The surface this antibody Fv covers is a stretch of beta strands and loops with the start of a helix along one edge. It belongs to an ASCH domain-containing protein from Geodermatophilaceae, and it mixes a cluster of acidic side chains with an exposed phenylalanine and a couple of basic residues.

The target sequence: MIVEIVTGADERPEARVVDVDDLGSLHLALGVVTDEEAAEALERSGLGRLQDAETAFLDVAALRAAAEPRATAGNWTTRWDEMIAGARAQGWLSDDGAKLQVHVESAAGA

The starting design: VH: QVQLVQSGAEVKKPGASVKVSCKASGYDFTDYNIHWVRQAPGQGLEWMGRIQPLLAQTKYAPRLQDRVTMTRDTSTSTVYMELSSLRSEDTAVYYCARAEGIKGLDYWGQGTTVTVSS VL: DVVMTQSPLSLPVTLGQPASISCKSSQSLVDDRGDTYLHWFQQRPGQSPRRLIYKVSNRASGVPDRFSGSGSGTDFTLKISRVEAEDVGVYYCMQNSPSLSTFGQGTRLEIK

Backbone model:
């Protein structure tokens, strides 16, 4: 599952959830956008926010709401719960379970 | 209205520790990083480190890494900076400041004077 | 570590004249995405610092348009087009990399 920031139909960057059945490597993928454009697009989507240049938090409920209707894997709910439990064990989930730190991947490469 | 209110002035002896508090109000506390910056008398600003309050993740200036600890209490919207093994060179005004994402430090506390004298 | 070097360290200016402050970094401040996290702060006598300019050239809310920032890579400049009495204070540049932040030594602006 990937939250990606890409140029939308109106050439304004948009956030979207793709690859919803792959729960093994959740991350934020930035296309050809600036950090300001990514921050605005992410916040506008309600999926999360860019807290600094290296740290993003996703809203867990919003992410699930965007992904679950499009899921096709029969055990998707079980794998979702396992992903959340793994994030908590690794220290990436807030205490109330509402927010999840994700790795930010750049399209430009280092 | 965003405010950062710091604890009062401290007088310490060399070898002691000091813990300064910074209480945030007027915004969602866990959405913004808090930085600590100090200023020795007649000197410039020195960055000490920052804390990400949601997960309590920290980064510290290398010169202070062995002596500084930053923590937070989300229930009181308060961050803490503790500096140990105090020396006279640690005499300074200590500021907390909120980071506006990628746009630098938009709100600053009033400062806390720490005096280290034998 | 990134070293930030300001010049001049002391800047006496006549009221109504322009002022220019240089900030140089020991390495490029451009990140992997082409963004540059170089900020400018003002500290008036007896006050906490306040943000003037973020990301090289963007004026913070409430900052007069006589303040402007420019530069790229390692060389950055803060300009005041017409110095006013309220501009007295110390000006700092700051780099804000993901790993750590550093300030310049400061430039003291005074009215002569």
């Amino acid at each position: 599952m990937i939250v990606e920031i890409v140029t939308g139909a109106d050439e304004r960057p948009e956030a979207r959830v793709v690859d919803v059945d792959d729960l093994g490597s959740l991350h934020l993928a930035l296309g050809v956008v600036t950090d300001e454009e990514a921050a605005e697009a992410l916040e506008r989507s309600g999926l999360g926010r860019l807290q600094d240049a290296e740290t993003a938090f996703l809203d867990v409920a919003a992410l699930r709401a965007a992904a679950e209707p499009r899921a096709t894997a029969g055990n998707w709910t079980t794998r979702w719960d396992e992903m959340i439990a793994g994030a908590r064990a690794q220290g990436w989930l807030s205490d109330d379970g509402a927010k999840l730190q994700v790795h930010v991947e750049s399209a430009a490469g280092a | 209205q965003v405010q950062l209110v710091q604890s009062g002035a401290e007088v310490k002896k060399p070898g002691a520790s000091v813990k300064v508090s910074c209480k945030a109000s007027g915004y969602d506390f866990t959405d913004y990083n808090i930085h600590w910056v100090r200023q020795a008398p007649g000197q410039g600003l020195e960055w000490m480190g920052r804390i990400q309050p949601l997960l309590a993740q920290t980064k510290y200036a290398p010169r202070l890494q062995d002596r500084v600890t930053m923590t937070r209490d989300t229930s009181t919207s308060t961050v803490y900076m503790e500096l140990s093994s105090l020396r006279s060179e640690d005499t300074a005004v200590y500021y907390c400041a909120r980071a506006e994402g990628i746009k630098g430090l938009d709100y600053w506390g009033q400062g806390t004077t720490v005096t280290v004298s034998s | 570590d990134v070293v930030m070097t300001q010049s001049p360290l002391s800047l006496p200016v006549t009221l109504g004249q322009p002022a220019s402050i240089s900030c140089k970094s020991s390495q490029s401040l451009v990140d992997d995405r082409g963004d540059t996290y170089l900020h400018w702060f003002q500290q008036r006598p007896g006050q906490s610092p306040r943000r003037l300019i973020y990301k090289v050239s963007n004026r913070a809310s409430g900052v007069p348009d006589r303040f402007s920032g420019s530069g790229s890579g390692t060389d950055f400049t803060l300009k005041i087009s017409r110095v006013e009495a309220e501009d007295v204070g110390v000006y700092y540049c700051m780099q804000n990399s993901p790993s750590l932040s550093t300030f310049g030594q400061g430039t003291r602006l005074e009215i002569k």

Numbering runs sequentially along each chain. H: and L: mark the binder's heavy and light chains, and residues without a prefix belong to the target. Each variant is built on the working design, the best one so far, and compared with it. All structures and outcomes here come from computation, and none has been checked by experiment.

L:D31->K, in CDR-L1, is computed to be favorable and enters the working design. The original aspartate sits close to D35 on the target's helix, placing two negative charges together. The lysine makes no lasting contact, so the benefit probably comes from relieving that repulsion. Nearby, L:D35 gains a hydrogen bond to the backbone of E36.

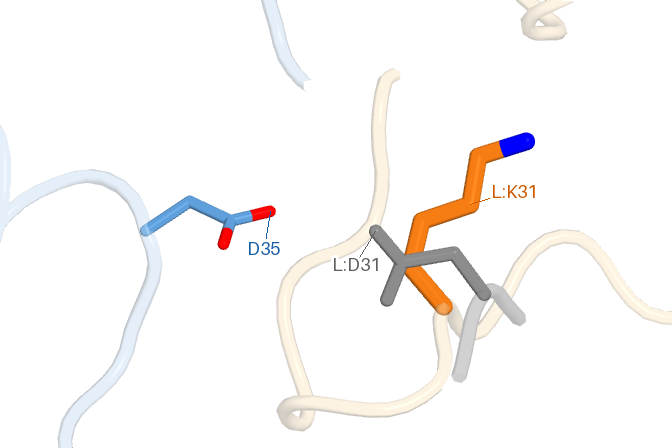
L:D31->K beside target D35, with the old side chain in gray, the new one in orange and the target in blue. Throughout, dashed lines are the polar contacts of just the one model drawn; the text follows the consensus of the predictions, so the two can differ.

H:L54->R, in CDR-H2, gives a much poorer predicted binder. The leucine rests against F57, S94 and K99. With arginine, the complex cannot be modelled reliably, so there are no new contacts to read. A long, positive side chain may be ill suited to a spot between an aromatic ring and a lysine.

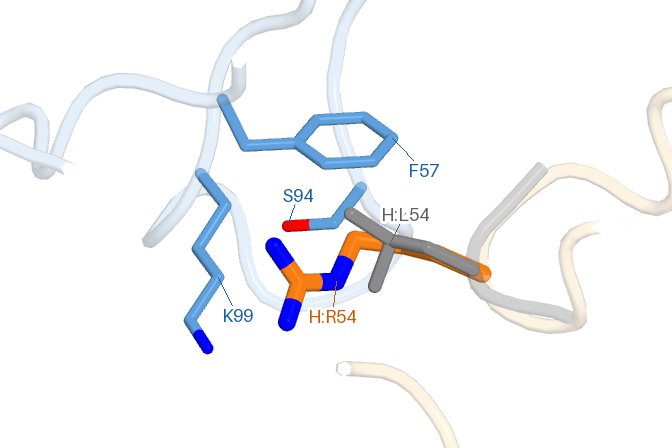
H:L54->R laid onto the working design's pose, with target F57, S94 and K99.

Back in CDR-L1, L:D35->K is computed to be unfavorable. This aspartate also lies near the target's D35, but it accepts hydrogen bonds from the backbone of D35 and E36. Lysine still touches T34 and D35 while losing both bonds. Backbone NH groups at the start of a helix are good partners for a carboxylate, and here they seem to outweigh the repulsion.

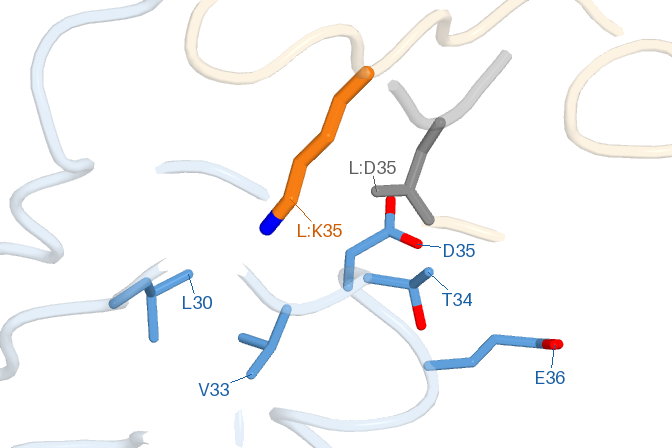
L:D35->K with target T34, D35 and E36.

H:T30->L, in CDR-H1, makes a poorer predicted binder. Both residues hydrogen bond to Q51 through their backbone, so the contacts do not explain the difference.

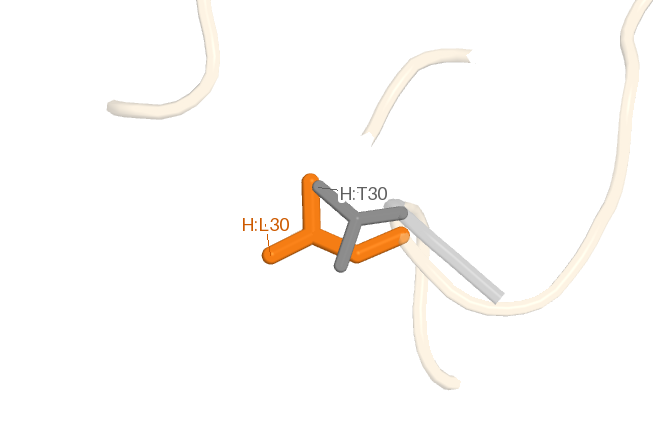
H:T30->L, with no target residue near enough to be drawn.

L:R33->F, in CDR-L1, is computed to be roughly neutral and is not kept. Arginine lies against L30 and D35 and hydrogen bonds to S106 and the backbone of G31 and V33. Phenylalanine instead settles against V32, V33, A107 and A108. Meanwhile L:K31 gains a salt bridge to D35, and L:D35 loses its bond to E36. The gains and losses appear to cancel.

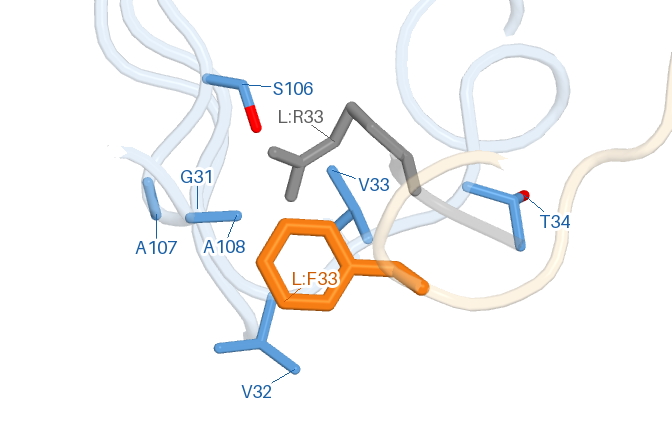
L:R33->F among target G31, V32, V33, S106, A107 and A108.

H:L55->N, in CDR-H2, yields a better predicted binder, which becomes the working design. Leucine leans on F57, W92 and Q101, whereas asparagine hydrogen bonds to Q101 and the backbone of G91. An amide can both donate and accept, which plausibly suits these polar partners. The surroundings adjust too: H:Q57 bonds to the G91 backbone, H:T30 switches from Q51 to K99, and H:N33 gives up its bonds to Q51 and D52.

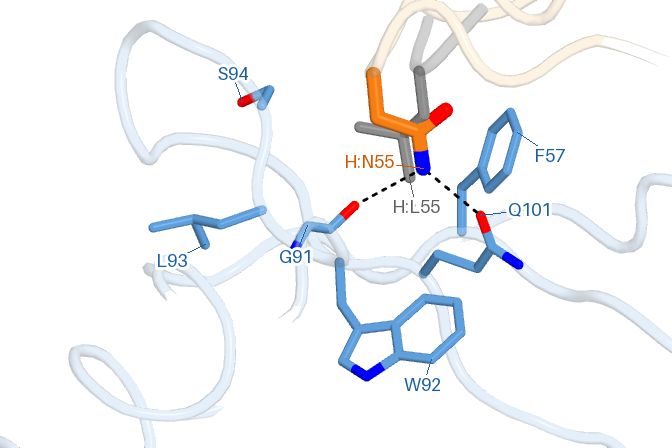
H:L55->N with target F57, G91, W92 and Q101.

In CDR-H3, H:I102->T leaves predicted binding about the same, so isoleucine stays. The isoleucine touches D35, E36, L50 and D52. The smaller threonine touches D35, D52 and A53 and adds a hydrogen bond to D35. Elsewhere, H:N33 regains its two bonds while CDR-H1 loses three polar links to K99, in what looks like an even trade.

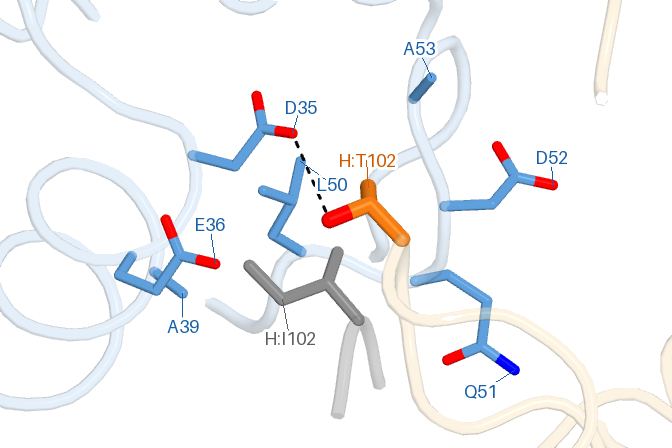
H:I102->T with target D35, E36, L50, D52 and A53.

H:Q52->W, in CDR-H2, is computed to be strongly unfavorable. Glutamine sits against F57 and hydrogen bonds to Q101. Tryptophan spreads across Q51, T55, F57 and Q101 but lacks that bond, and H:Q57 shifts from G91 to Q101. H:I102 and L:P98 also lose contacts, suggesting that the bulky ring disturbs the fit well beyond its own site.

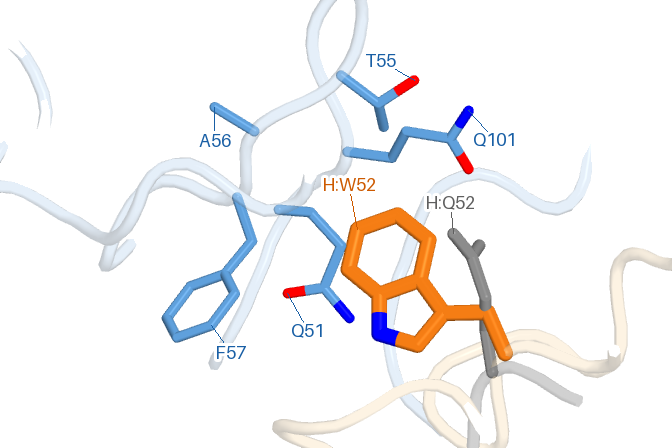
H:Q52->W with target Q51, T55, F57 and Q101.

H:G101->L, in CDR-H3, produces a far poorer predicted binder. Glycine only grazes L50 and Q51, and leucine does no more. However, H:D31 loses its backbone bond to Q51, H:Q57 its bond to G91, and H:I102 its contact with L50. There may be too little room for leucine, or the loop may need a shape that a small residue adopts more easily.

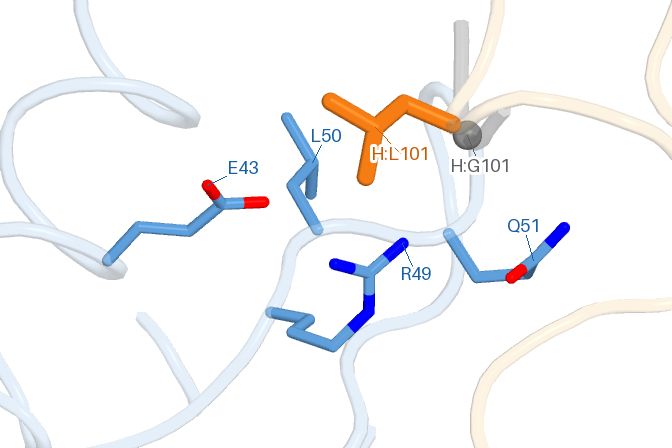
H:G101->L near target R49, L50 and Q51.

H:N55->D is computed to be unfavorable. Aspartate has nearly the same shape as asparagine, yet the CDR-H2 hydrogen bonds to G91 and Q101 from this position fade to glancing contact. A carboxylate cannot donate to a backbone carbonyl, and neither can the earlier leucine, so a donor is probably what this spot needs.

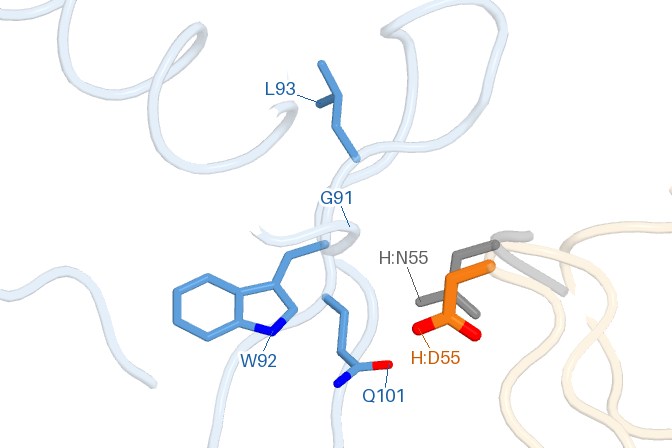
H:N55->D with target G91, W92 and Q101.

With L:D35->R, the design is a much poorer predicted binder. Arginine forms a salt bridge with the target's D35, as does L:K55, but the bonds to the helix backbone are gone. Both lysine and arginine lose those bonds and fare worse, which supports the idea that backbone recognition matters more here than opposite charge.

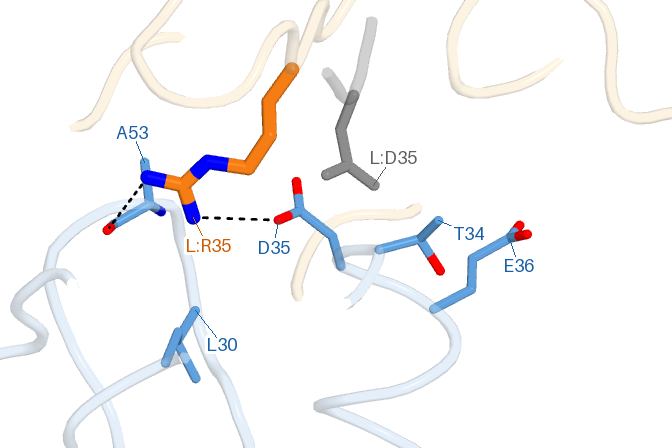
L:D35->R with target T34, D35, E36 and A53.

H:L54->A is computed to be unfavorable. Alanine still reaches F57, and its backbone bonds to that of D95, but leucine's contacts with S94 and K99 disappear. Together with the arginine variant, this suggests that the site prefers a nonpolar side chain large enough to fill it.

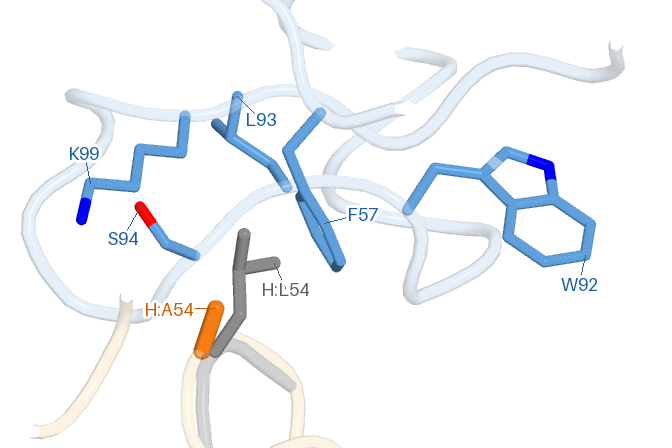
H:L54->A with target F57, S94 and K99.

H:D31->Y in CDR-H1 and H:A99->K in CDR-H3 together give a better predicted binder, and both join the working design. The aspartate touches R49, forms a salt bridge with K99 and bonds to Q51 through its backbone. Tyrosine lies against R49, F57 and K99, bonds to R49 through its backbone, and reaches the backbone of D59 with another hydrogen bond. Its ring is a plausible match for the long aliphatic stems of the two basic residues. H:K99 bonds to the Q51 backbone, where alanine has no stable contact. Neither mutation is tried alone, so the credit cannot be divided.

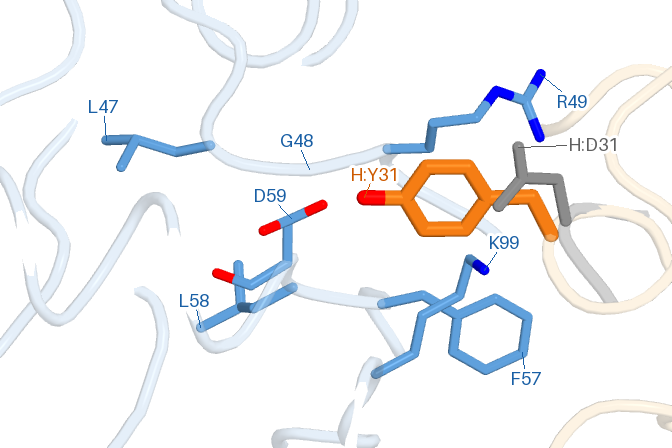
H:D31->Y with target R49, F57, D59 and K99.

The pair H:Y31->E and L:R33->K is computed to be strongly unfavorable. Glutamate makes a salt bridge with R49 but loses tyrosine's contacts with F57 and D59. In the light chain, lysine bonds only to the G31 backbone, whereas arginine engages L30, D35, A53 and S106. The earlier tolerance of phenylalanine at L:33 makes the lost tyrosine a reasonable suspect, though either mutation could contribute.

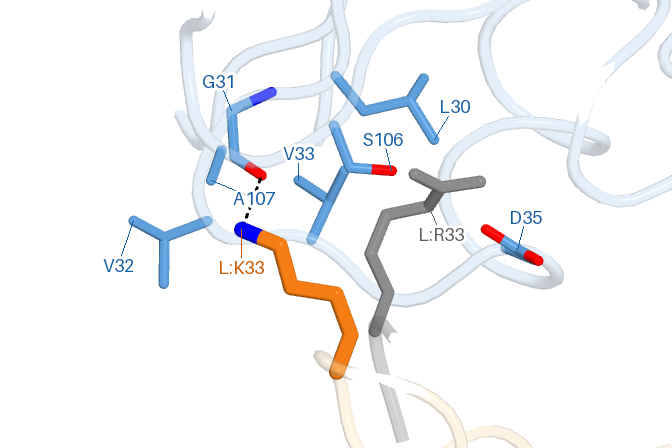
L:R33->K with target L30, G31, D35 and S106.

L:Y54->R, a framework mutation, makes little difference to predicted binding and is left behind. Tyrosine just brushes E36, while arginine forms a salt bridge with it. Surface salt bridges often repay little more than the cost of shedding water, and that may be the case here.

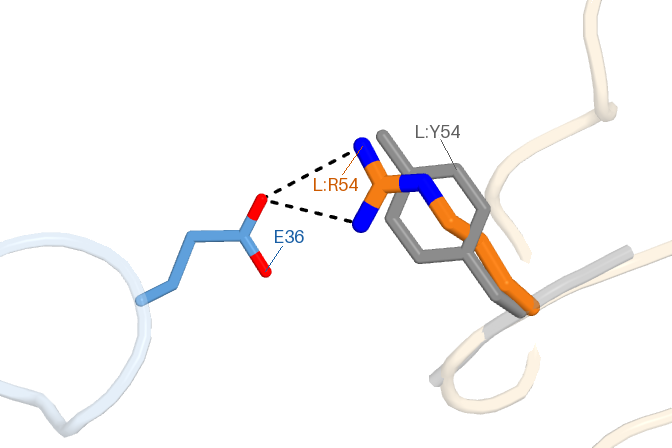
L:Y54->R beside target E36.

H:I102->K results in a far poorer predicted binder. In the working design, this CDR-H3 isoleucine nestles among D35, E36, A39, L50 and D52. Lysine gains a salt bridge to D35 but loses E36, A39 and L50, and L:D35 loses a bond to the helix backbone. Despite its acidic rim, the site seems to suit a compact, uncharged side chain, consistent with its tolerance of threonine.

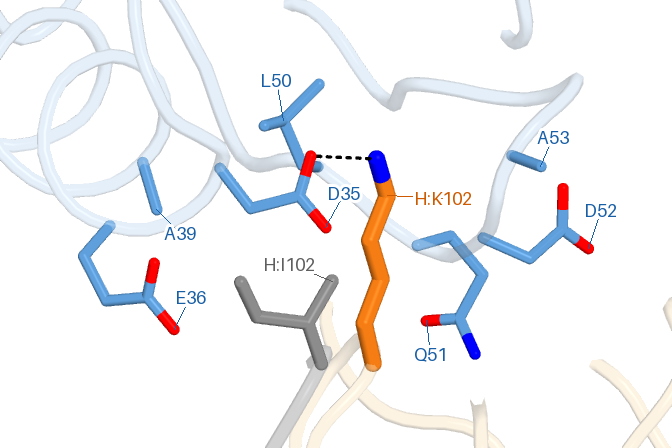
H:I102->K among target D35, E36, A39, L50 and D52.

Combining H:G101->S with L:R33->N is computed to be about neutral, and the working design is unchanged. Serine adds a hydrogen bond to the L50 backbone, while asparagine gives up arginine's salt bridge and hydrogen bonds and only skims D35, S106 and A108. The two effects may offset each other, or both may be small.

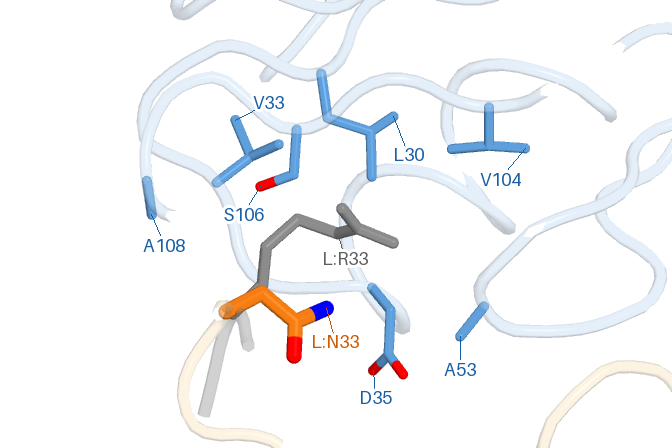
L:R33->N with target L30, D35, A53, S106 and A108.

The best design overall carries L:D31->K, H:L55->N, H:D31->Y and H:A99->K. It is a much better predicted binder than the start, and its interface is modelled with confidence.

Its sequence: VH: QVQLVQSGAEVKKPGASVKVSCKASGYDFTYYNIHWVRQAPGQGLEWMGRIQPLNAQTKYAPRLQDRVTMTRDTSTSTVYMELSSLRSEDTAVYYCARKEGIKGLDYWGQGTTVTVSS VL: DVVMTQSPLSLPVTLGQPASISCKSSQSLVKDRGDTYLHWFQQRPGQSPRRLIYKVSNRASGVPDRFSGSGSGTDFTLKISRVEAEDVGVYYCMQNSPSLSTFGQGTRLEIK

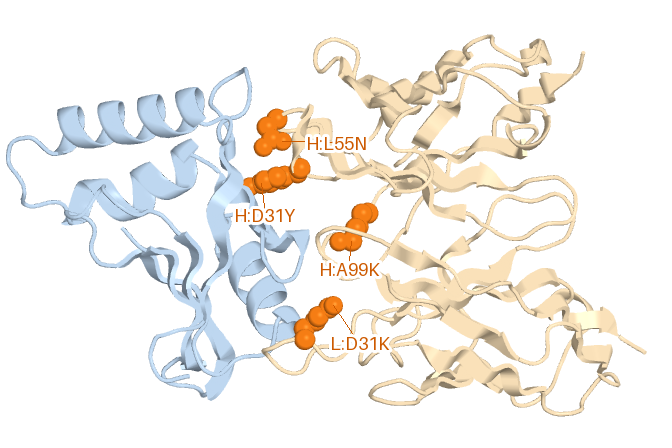
The whole final complex, with the target in pale blue, the binder in pale orange and the side chains that differ from the start as orange spheres.

Against this target, the predictions favor a heavy chain that fits closely around F57 and satisfies the polar groups nearby. That means a medium-sized nonpolar residue such as leucine at H:54, glutamine at H:52 to meet Q101, and asparagine at H:55 to donate to the G91 backbone. Tyrosine at H:31 and lysine at H:99 are favored as a pair. In CDR-H3, the preference is for a small residue at H:101 and an uncharged, branched one, isoleucine or threonine, at H:102. At the helix, the predictions favor lysine over aspartate at L:31 but aspartate at L:35, where it bonds to the backbone. L:33 and L:54 appear more forgiving.

The changes they disfavor are added bulk at H:52 or H:101, leucine at H:30, alanine at H:54, a carboxylate at H:55, and positive charge at H:54, H:102 or L:35. Although much of this surface is acidic, a new salt bridge is predicted to be a poor trade when it costs snug packing or hydrogen bonds to the target's backbone.